# Reshaping a minibinder against a glycogen-binding domain

The surface this binder covers is a patch of beta strands and adjoining loops, with an exposed strand edge, a cluster of hydrophobic side chains and several charged residues. It belongs to an AMP-activated protein kinase glycogen-binding domain-containing protein from Chloroflexota.

Target sequence: MISGTITESDETDEDWKSQTYVVEVREGFQYFFDLTALDGDVVGVWSPDLGDYIIEVSPSVTTRSVPYVFSEGGKQELFIQSPAPHVPSPFTFKIWSPR

Starting minibinder, 64 residues: SKYTLYFKYDALVIEKDGKPIMIIFTNEESGANVELPLPKNATEEEIEKFIEENREEIEEALSQ

The two are predicted to dock like this:
């Protein structure tokens, strides 16, 4: 489990602040993404592999766990993001494969 | 991941700012997993040594 905080000093993409993580994955393997917004902010994990958010949390649902299968193996970029007006946005993030 | 060769378990490597920060080992048969936070700015050689130093703890956690 990785703890982090999205801040004003992070990269800006269309009024969102973003941190880039890279995970080395196996094609066709099912992973689980766990995401928690510690202050109840909007936080999302965006993936170029999907072209969308794999997982997003918000004030109404501050913690989630969702399954995901990558279409290609190897290094995959993940962008952990929060709207700029809401930062600092502390979060916890985990990716794991139960089988 | 190249670290899988040290154990017969699957290894998921997480990087930030171009550097490995965590490895998650998974026993694919049992579903058990263990998180191994890595030393800051560790080289590949240092990571391999760190895994070996923690091998018994990793294997014990994955046998649950």
């Amino acid at each position: 489990m990785i703890s982090g905080t999205i801040t004003e000093s992070d990269e800006t993409d269309e009024d969102w602040k973003s941190q880039t993580y890279v995970v080395e994955v196996r094609e066709g393997f099912q992973y689980f993404f766990d995401l928690t917004a510690l202050d109840g902010d909007v936080v999302g994990v965006w993936s170029p592999d999907l072209g969308d958010y794999i997982i997003e949390v918000s004030p109404s649902v501050t913690t989630r766990s969702v399954p995901y299968v990558f279409s290609e193996g190897g290094k995959q970029e993940l962008f952990i993001q929060s709207p700029a007006p809401h930062v600092p946005s502390p979060f916890t993030f985990k990716i794991w494969s139960p089988r | 991941s190249k670290y899988t060769l040290y154990f017969k378990y699957d290894a998921l490597v997480i990087e930030k700012d171009g550097k490995p920060i965590m490895i998650i080992f998974t026993n694919e048969e049992s579903g058990a997993n263990v998180e191994l936070p890595l030393p800051k700015n560790a080289t590949e050689e240092e990571i391999e040594k760190f895994i070996e130093e923690n091998r018994e703890e990793i294997e014990e956690a994955l046998s649950q």

The binder's first strand pairs with the backbone of target Val22 and Glu24, while its second and third strands reach residues near both ends of the target chain. All structures and binding effects here come from computer models, not measurements. Each round alters the baseline, the best binder so far.

## Round 1: valine at 26, glutamine at 35

Does valine in place of Thr26, with glutamine in place of Glu35, make the binder stick better? No, predicted binding is far worse.

Thr26, on the second strand, hydrogen-bonds to the backbone of target Ser97, and Glu35, on the third, forms a salt bridge with target Lys94. Valine lacks the hydroxyl and glutamine the charge. Either loss could matter, but the variant cannot be placed reliably.

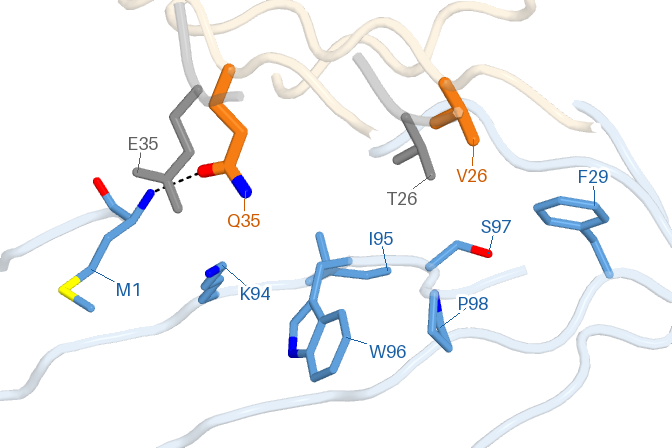
Positions 26 and 35 with old side chains in gray, new valine and glutamine in orange, and target residues including Lys94 and Ser97 in blue. Dashes in these pictures mark polar contacts in a single prediction; some don't hold up in repeat predictions, and the text doesn't count them.

## Round 2: tyrosines at 15 and 26

Would tyrosines in place of Glu15 and Thr26 tighten or loosen the grip? Tighten it, by prediction, and this becomes the baseline.

On the first strand, Tyr15 keeps its contacts with target Val22, packs against target Lys75 instead of forming a salt bridge, and hydrogen-bonds to target Glu24. Position 26 trades its hydrogen bond and its contact with target Pro98 for packing against target Phe29, Tyr31, Trp96 and Ser97. Binder Asn33 gains a hydrogen bond to target Ser97, while binder Ile14 and Glu35 lose contacts, including the salt bridge to target Lys94. Aromatic packing plausibly outweighs the losses, though neither tyrosine can be credited alone.

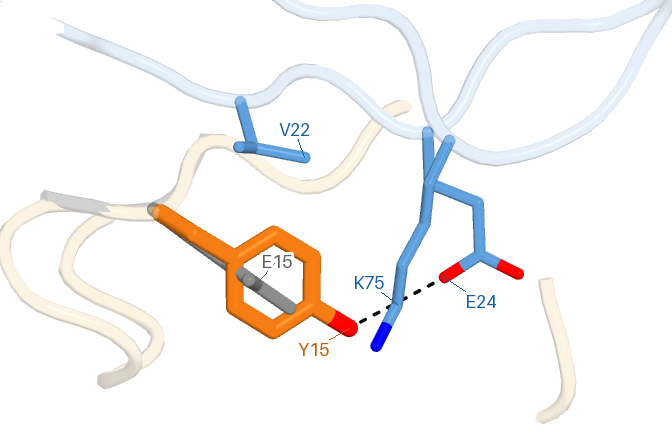
Tyrosine in place of Glu15, with target Val22, Glu24 and Lys75.

## Round 3: leucine at 15, methionine at 16

Consider leucine in place of Tyr15 and methionine in place of Lys16. Do they raise, lower or preserve binding? They lower predicted binding sharply.

Tyr15 lies against target Val22 and Lys75, and Lys16 against target Tyr21. No dependable arrangement emerges for the variant. Leucine cannot hydrogen-bond to the target Glu24 side chain as tyrosine does, which may contribute.

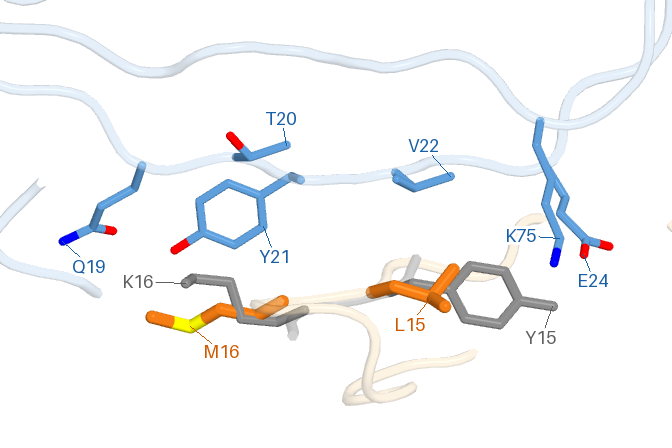
Leucine at 15 and methionine at 16, with target Tyr21, Val22 and Lys75.

## Round 4: glutamate at 10, isoleucine at 12

Do glutamate in place of Asp10 and isoleucine in place of Leu12 improve binding? No, they are predicted to make it much worse.

On the first strand, Asp10 forms a salt bridge with target Arg26, and Leu12 nestles against target Val25, Tyr31 and Ile95. Charge and hydrophobicity are conserved, yet the binder's placement becomes uncertain, suggesting that length or branching matters at one or both sites.

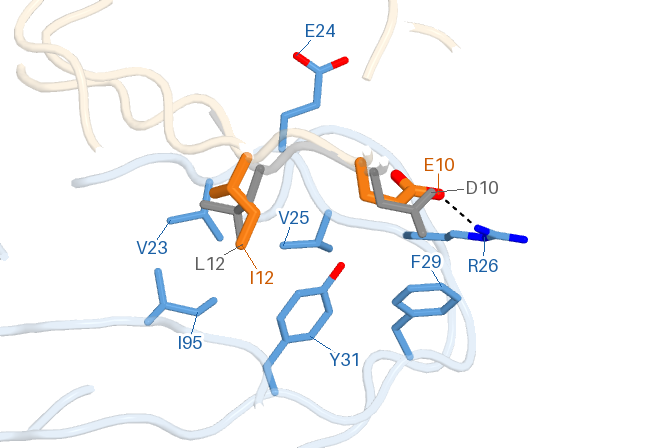
Glutamate at 10 and isoleucine at 12, with target Arg26, Tyr31 and Ile95.

## Round 5: histidine at 33, valine at 35

Would histidine in place of Asn33 and valine in place of Glu35 tighten or loosen the hold? Loosen it greatly, in the model.

These third-strand residues hydrogen-bond to the backbone of target Ser97 and Met1, respectively. Histidine changes the bonding geometry and valine has no polar side chain, but without a credible complex the cause remains a guess.

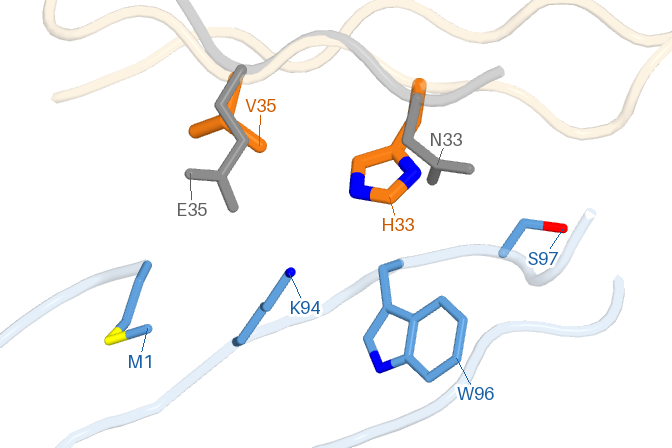
Histidine at 33 and valine at 35, laid onto the baseline pose, with target Met1 and Ser97.

## Round 6: phenylalanine at 12

Consider phenylalanine in place of Leu12. Does binding rise, fall or hold? It is predicted to fall steeply.

Leucine fits against target Val25, Tyr31 and Ile95, whereas the variant finds no convincing fit. This lone substitution shows that position 12 is sensitive, probably because the space suits leucine's shape better than a rigid ring.

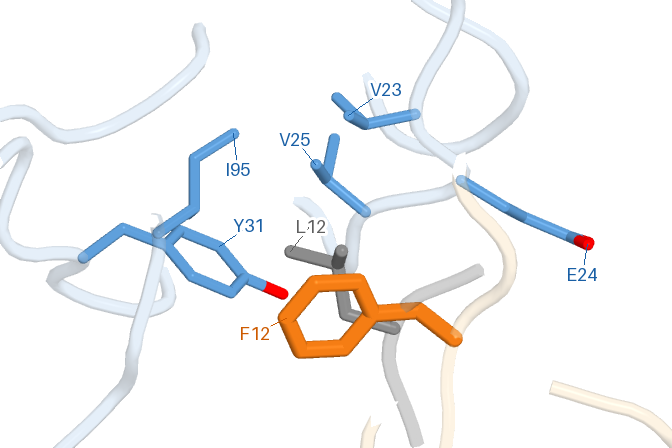
Phenylalanine in place of Leu12, with target Val25, Tyr31 and Ile95.

## Round 7: tryptophan at 13, isoleucine at 35

Does the binder stick better with tryptophan in place of Val13 and isoleucine in place of Glu35? No, computed binding is far weaker.

Val13 pairs backbone to backbone with target Glu24, and Glu35 bonds to the backbone of target Met1. Tryptophan might disturb the pairing, and isoleucine cannot make the side-chain bond, but the variant's contacts are too uncertain to read.

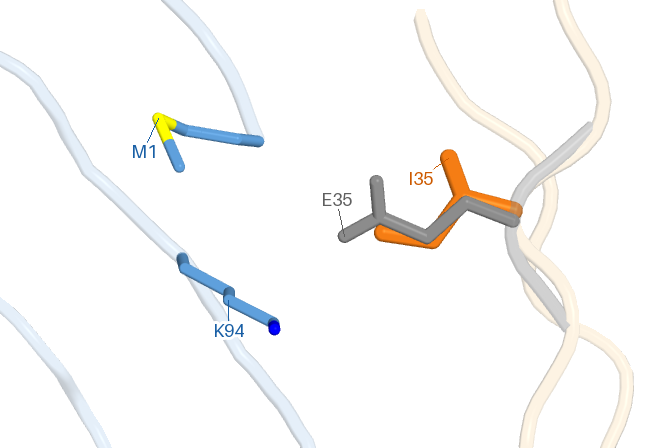
Isoleucine in place of Glu35, laid onto the baseline pose, with target Met1 and Lys94.

## Round 8: tyrosine at 10, threonine at 21

Would tyrosine in place of Asp10 and threonine in place of Ile21 strengthen or weaken the grip? Weaken it severely, the model predicts.

The pair removes the charge facing target Arg26 and shrinks a hydrophobic second-strand side chain that rests on target Ile2 and Tyr21. Either could explain why no trustworthy complex results.

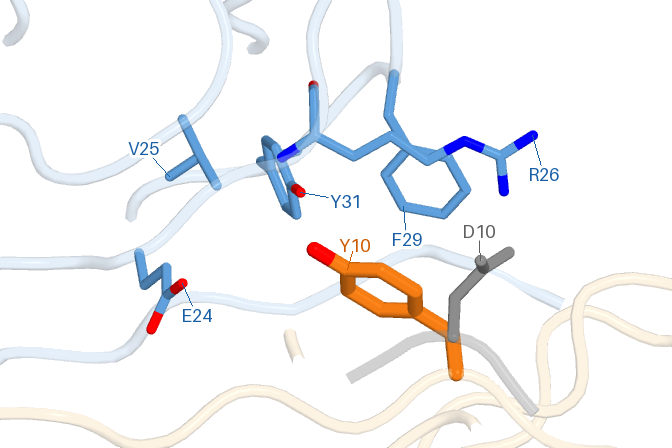
Tyrosine in place of Asp10, laid onto the baseline pose, with target Arg26 and Phe29.

## Round 9: proline at 13, valine at 24

Take proline in place of Val13 and valine in place of Ile24. Do they raise, lower or preserve binding? They raise predicted binding, and both join the baseline.

Pro13 keeps the backbone hydrogen bond with target Glu24 and now packs against that residue too. Proline has no amide hydrogen, but its carbonyl can still accept a bond, and its ring may steady the strand. Binder position 24 only grazes target Ile95 before and after. Proline seems the likelier contributor, though the two are not separated.

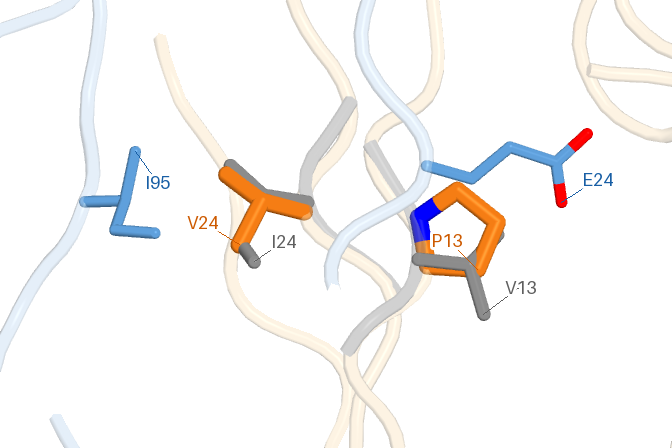
Proline at 13 and valine at 24, with target Glu24 and Ile95.

## Round 10: phenylalanine at 14

Does phenylalanine in place of Ile14 help the binder stick? No, modelled binding is far worse.

The ring keeps this first-strand position's contacts with target Ile2 and Val23 and adds target Ile95, while binder Leu12 picks up target Val25. These gains do not explain the result; crowding is one possibility.

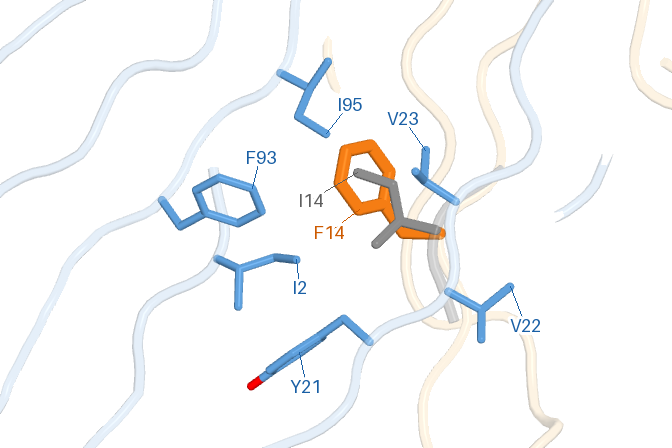
Phenylalanine in place of Ile14, with target Ile2, Val23 and Ile95.

## Round 11: glutamine at 29

Would glutamine in place of Glu29 tighten or loosen the grip? Likely neither: the prediction is about the same, so the baseline stands.

Both versions of this loop residue merely brush target Arg99, so the charge appears to contribute little.

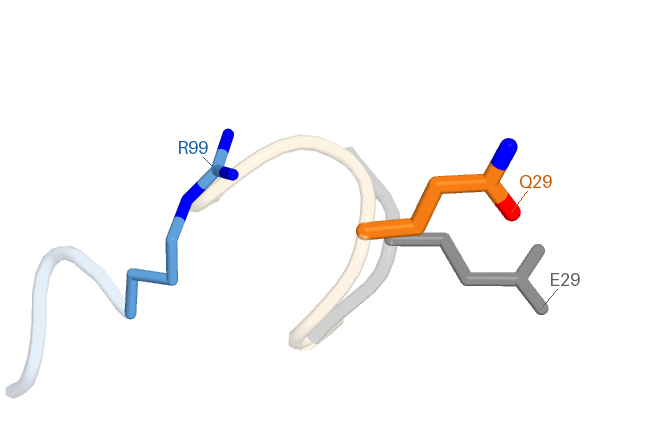
Glutamine in place of Glu29, with target Arg99.

## Round 12: phenylalanine at 22

Consider phenylalanine in place of Met22. Does it raise, lower or preserve binding? It lowers predicted binding.

Met22, on the second strand, touches target Ile2. The ring keeps that contact and adds target Met1, but binder Ile21 loses its own contact with target Ile2. The bulkier residue may displace its neighbor.

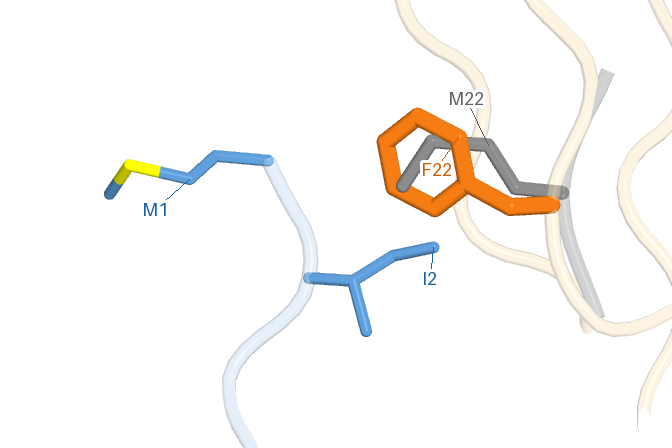
Phenylalanine in place of Met22, with target Met1 and Ile2.

## Round 13: leucine at 22

Does leucine in place of Met22 make the binder stick better? No, expected binding stays roughly where it is, and methionine remains.

Leucine rests on target Ile2 just as methionine does, suggesting that a medium-sized hydrophobic side chain is enough.

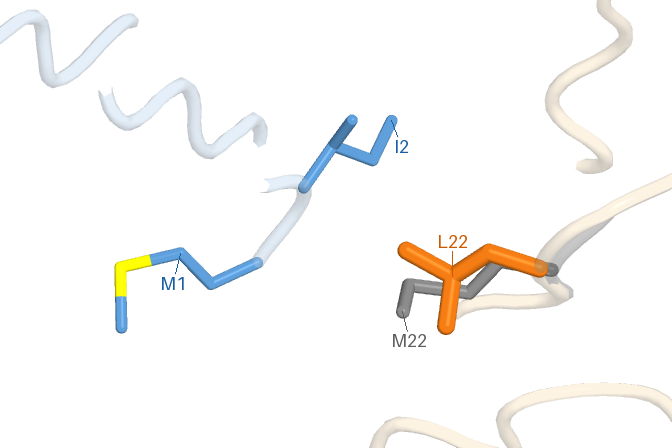
Leucine in place of Met22, with target Met1 and Ile2.

## Round 14: tryptophan at 12, glutamine at 30

Would tryptophan in place of Leu12 and glutamine in place of Ser30 tighten or loosen the hold? Loosen it drastically, by prediction.

Leu12 now sits against target Val23, Tyr31 and Ile95, while loop residue Ser30 hardly reaches target Arg99. The variant has no well-defined placement. An oversized ring is the likelier cause, given phenylalanine's effect at position 12.

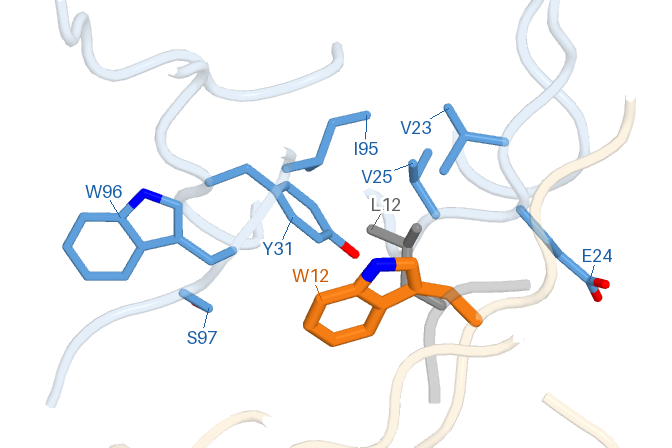
Tryptophan in place of Leu12, with target Val23, Tyr31 and Ile95.

## Round 15: phenylalanine at 14, tyrosine at 17

Take phenylalanine in place of Ile14 with tyrosine in place of Asp17. Does binding rise, fall or hold? Computed binding falls a long way.

Phe14 again adds target Ile95, while Tyr17 gives up the loop's faint contact with target Thr20 and binder Ile21 loses target Ile2. Phenylalanine alone already causes a large drop, and tyrosine does not rescue it.

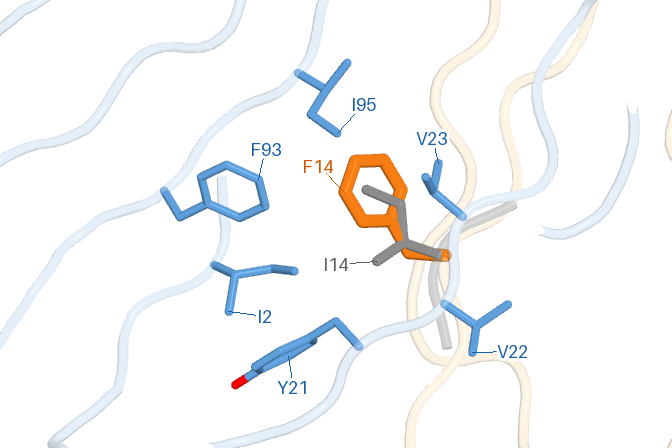
Phenylalanine in place of Ile14, with target Ile2, Tyr21, Val23 and Ile95.

## Round 16: lysine at 28

Does lysine in place of Glu28 make the binder stick better? Yes, it improves predicted binding and enters the baseline.

This loop position gives up a salt bridge with target Arg26, keeps its packing against target Phe29, and gains hydrogen bonds to target Ser97 and the backbone of target Pro98. A longer, positive side chain may suit this end of the target chain.

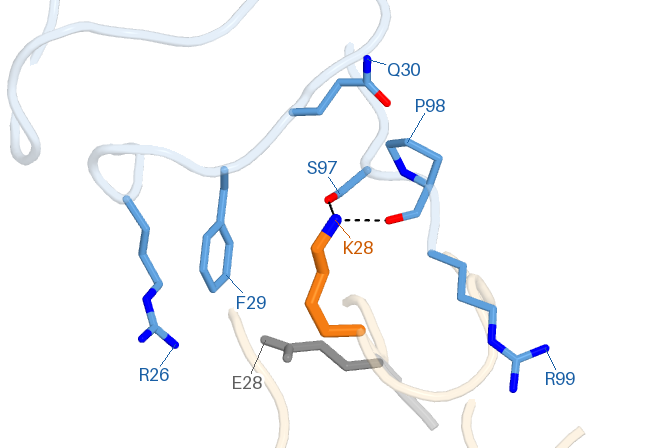
Lysine in place of Glu28, with target Arg26, Phe29, Ser97 and Pro98.

## Round 17: arginine at 28

Would arginine in place of Lys28 tighten or loosen the grip? Probably neither: modelled binding is similar, and lysine stays.

Arginine keeps the contact with target Phe29 but loses lysine's hydrogen bonds. The advantage over glutamate may therefore owe more to length or charge than to those bonds.

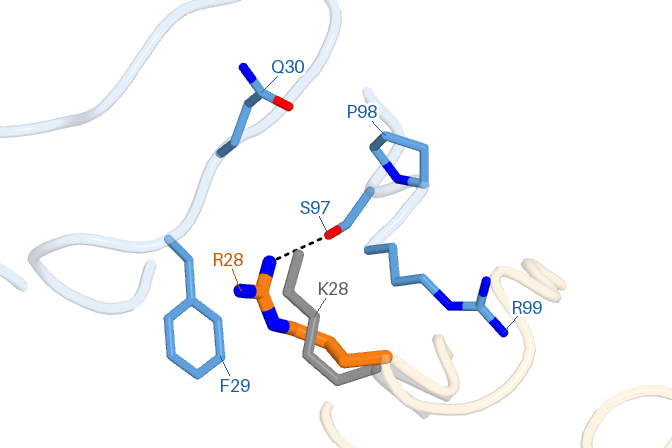
Arginine in place of Lys28, with target Phe29, Ser97 and Pro98.

## Round 18: tyrosine at 13

Consider tyrosine in place of Pro13. Does it raise, lower or preserve binding? It lowers predicted binding, so proline is kept.

Tyrosine retains both the backbone bond and the packing with target Glu24. Binder Asp10 gains contact with target Phe29, and binder Asn33 stops packing against target Ser97. These shifts explain little; proline's rigidity may be what is missed.

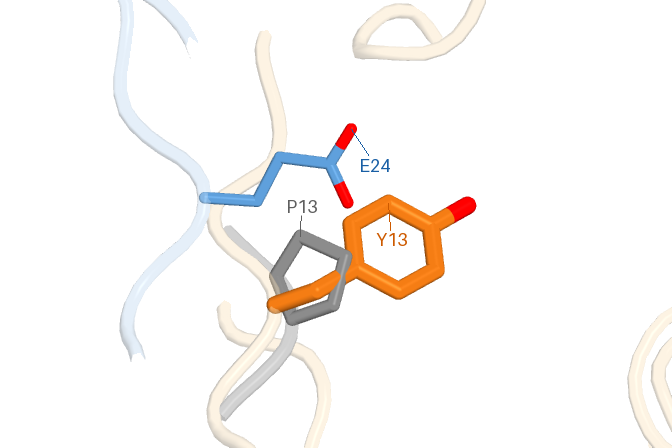
Tyrosine in place of Pro13, with target Glu24.

## The resulting design and what the target wants

The best design carries Pro13, Tyr15, Val24, Tyr26 and Lys28. It is predicted to bind far better than the start, with a confidently modelled interface.

Final sequence: SKYTLYFKYDALPIYKDGKPIMIVFYNKESGANVELPLPKNATEEEIEKFIEENREEIEEALSQ

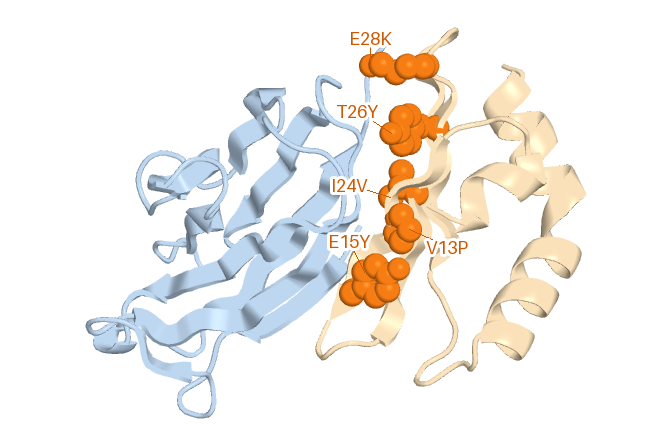
The final complex, with the target pale blue, the binder pale orange and side chains that differ from the start as orange spheres.

The predictions favor a first strand paired with target Val22 and Glu24, with Leu12 and Ile14 filling the hydrophobic patch around target Ile2, Val23, Tyr31 and Ile95. They prefer proline at binder position 13, tyrosines at 15 and 26 (introduced together), methionine or leucine at 22, and lysine or arginine at 28. Binder Asp10, Lys16, Ile21, Asn33 and Glu35 supply a salt bridge, packing and hydrogen bonds that seem worth keeping, although each is changed only alongside another substitution.

The predictions argue against aromatic rings at binder positions 12, 13, 14 and 22. On this surface they favor a side chain that fits over a bigger one, even when the bigger one touches more of the target.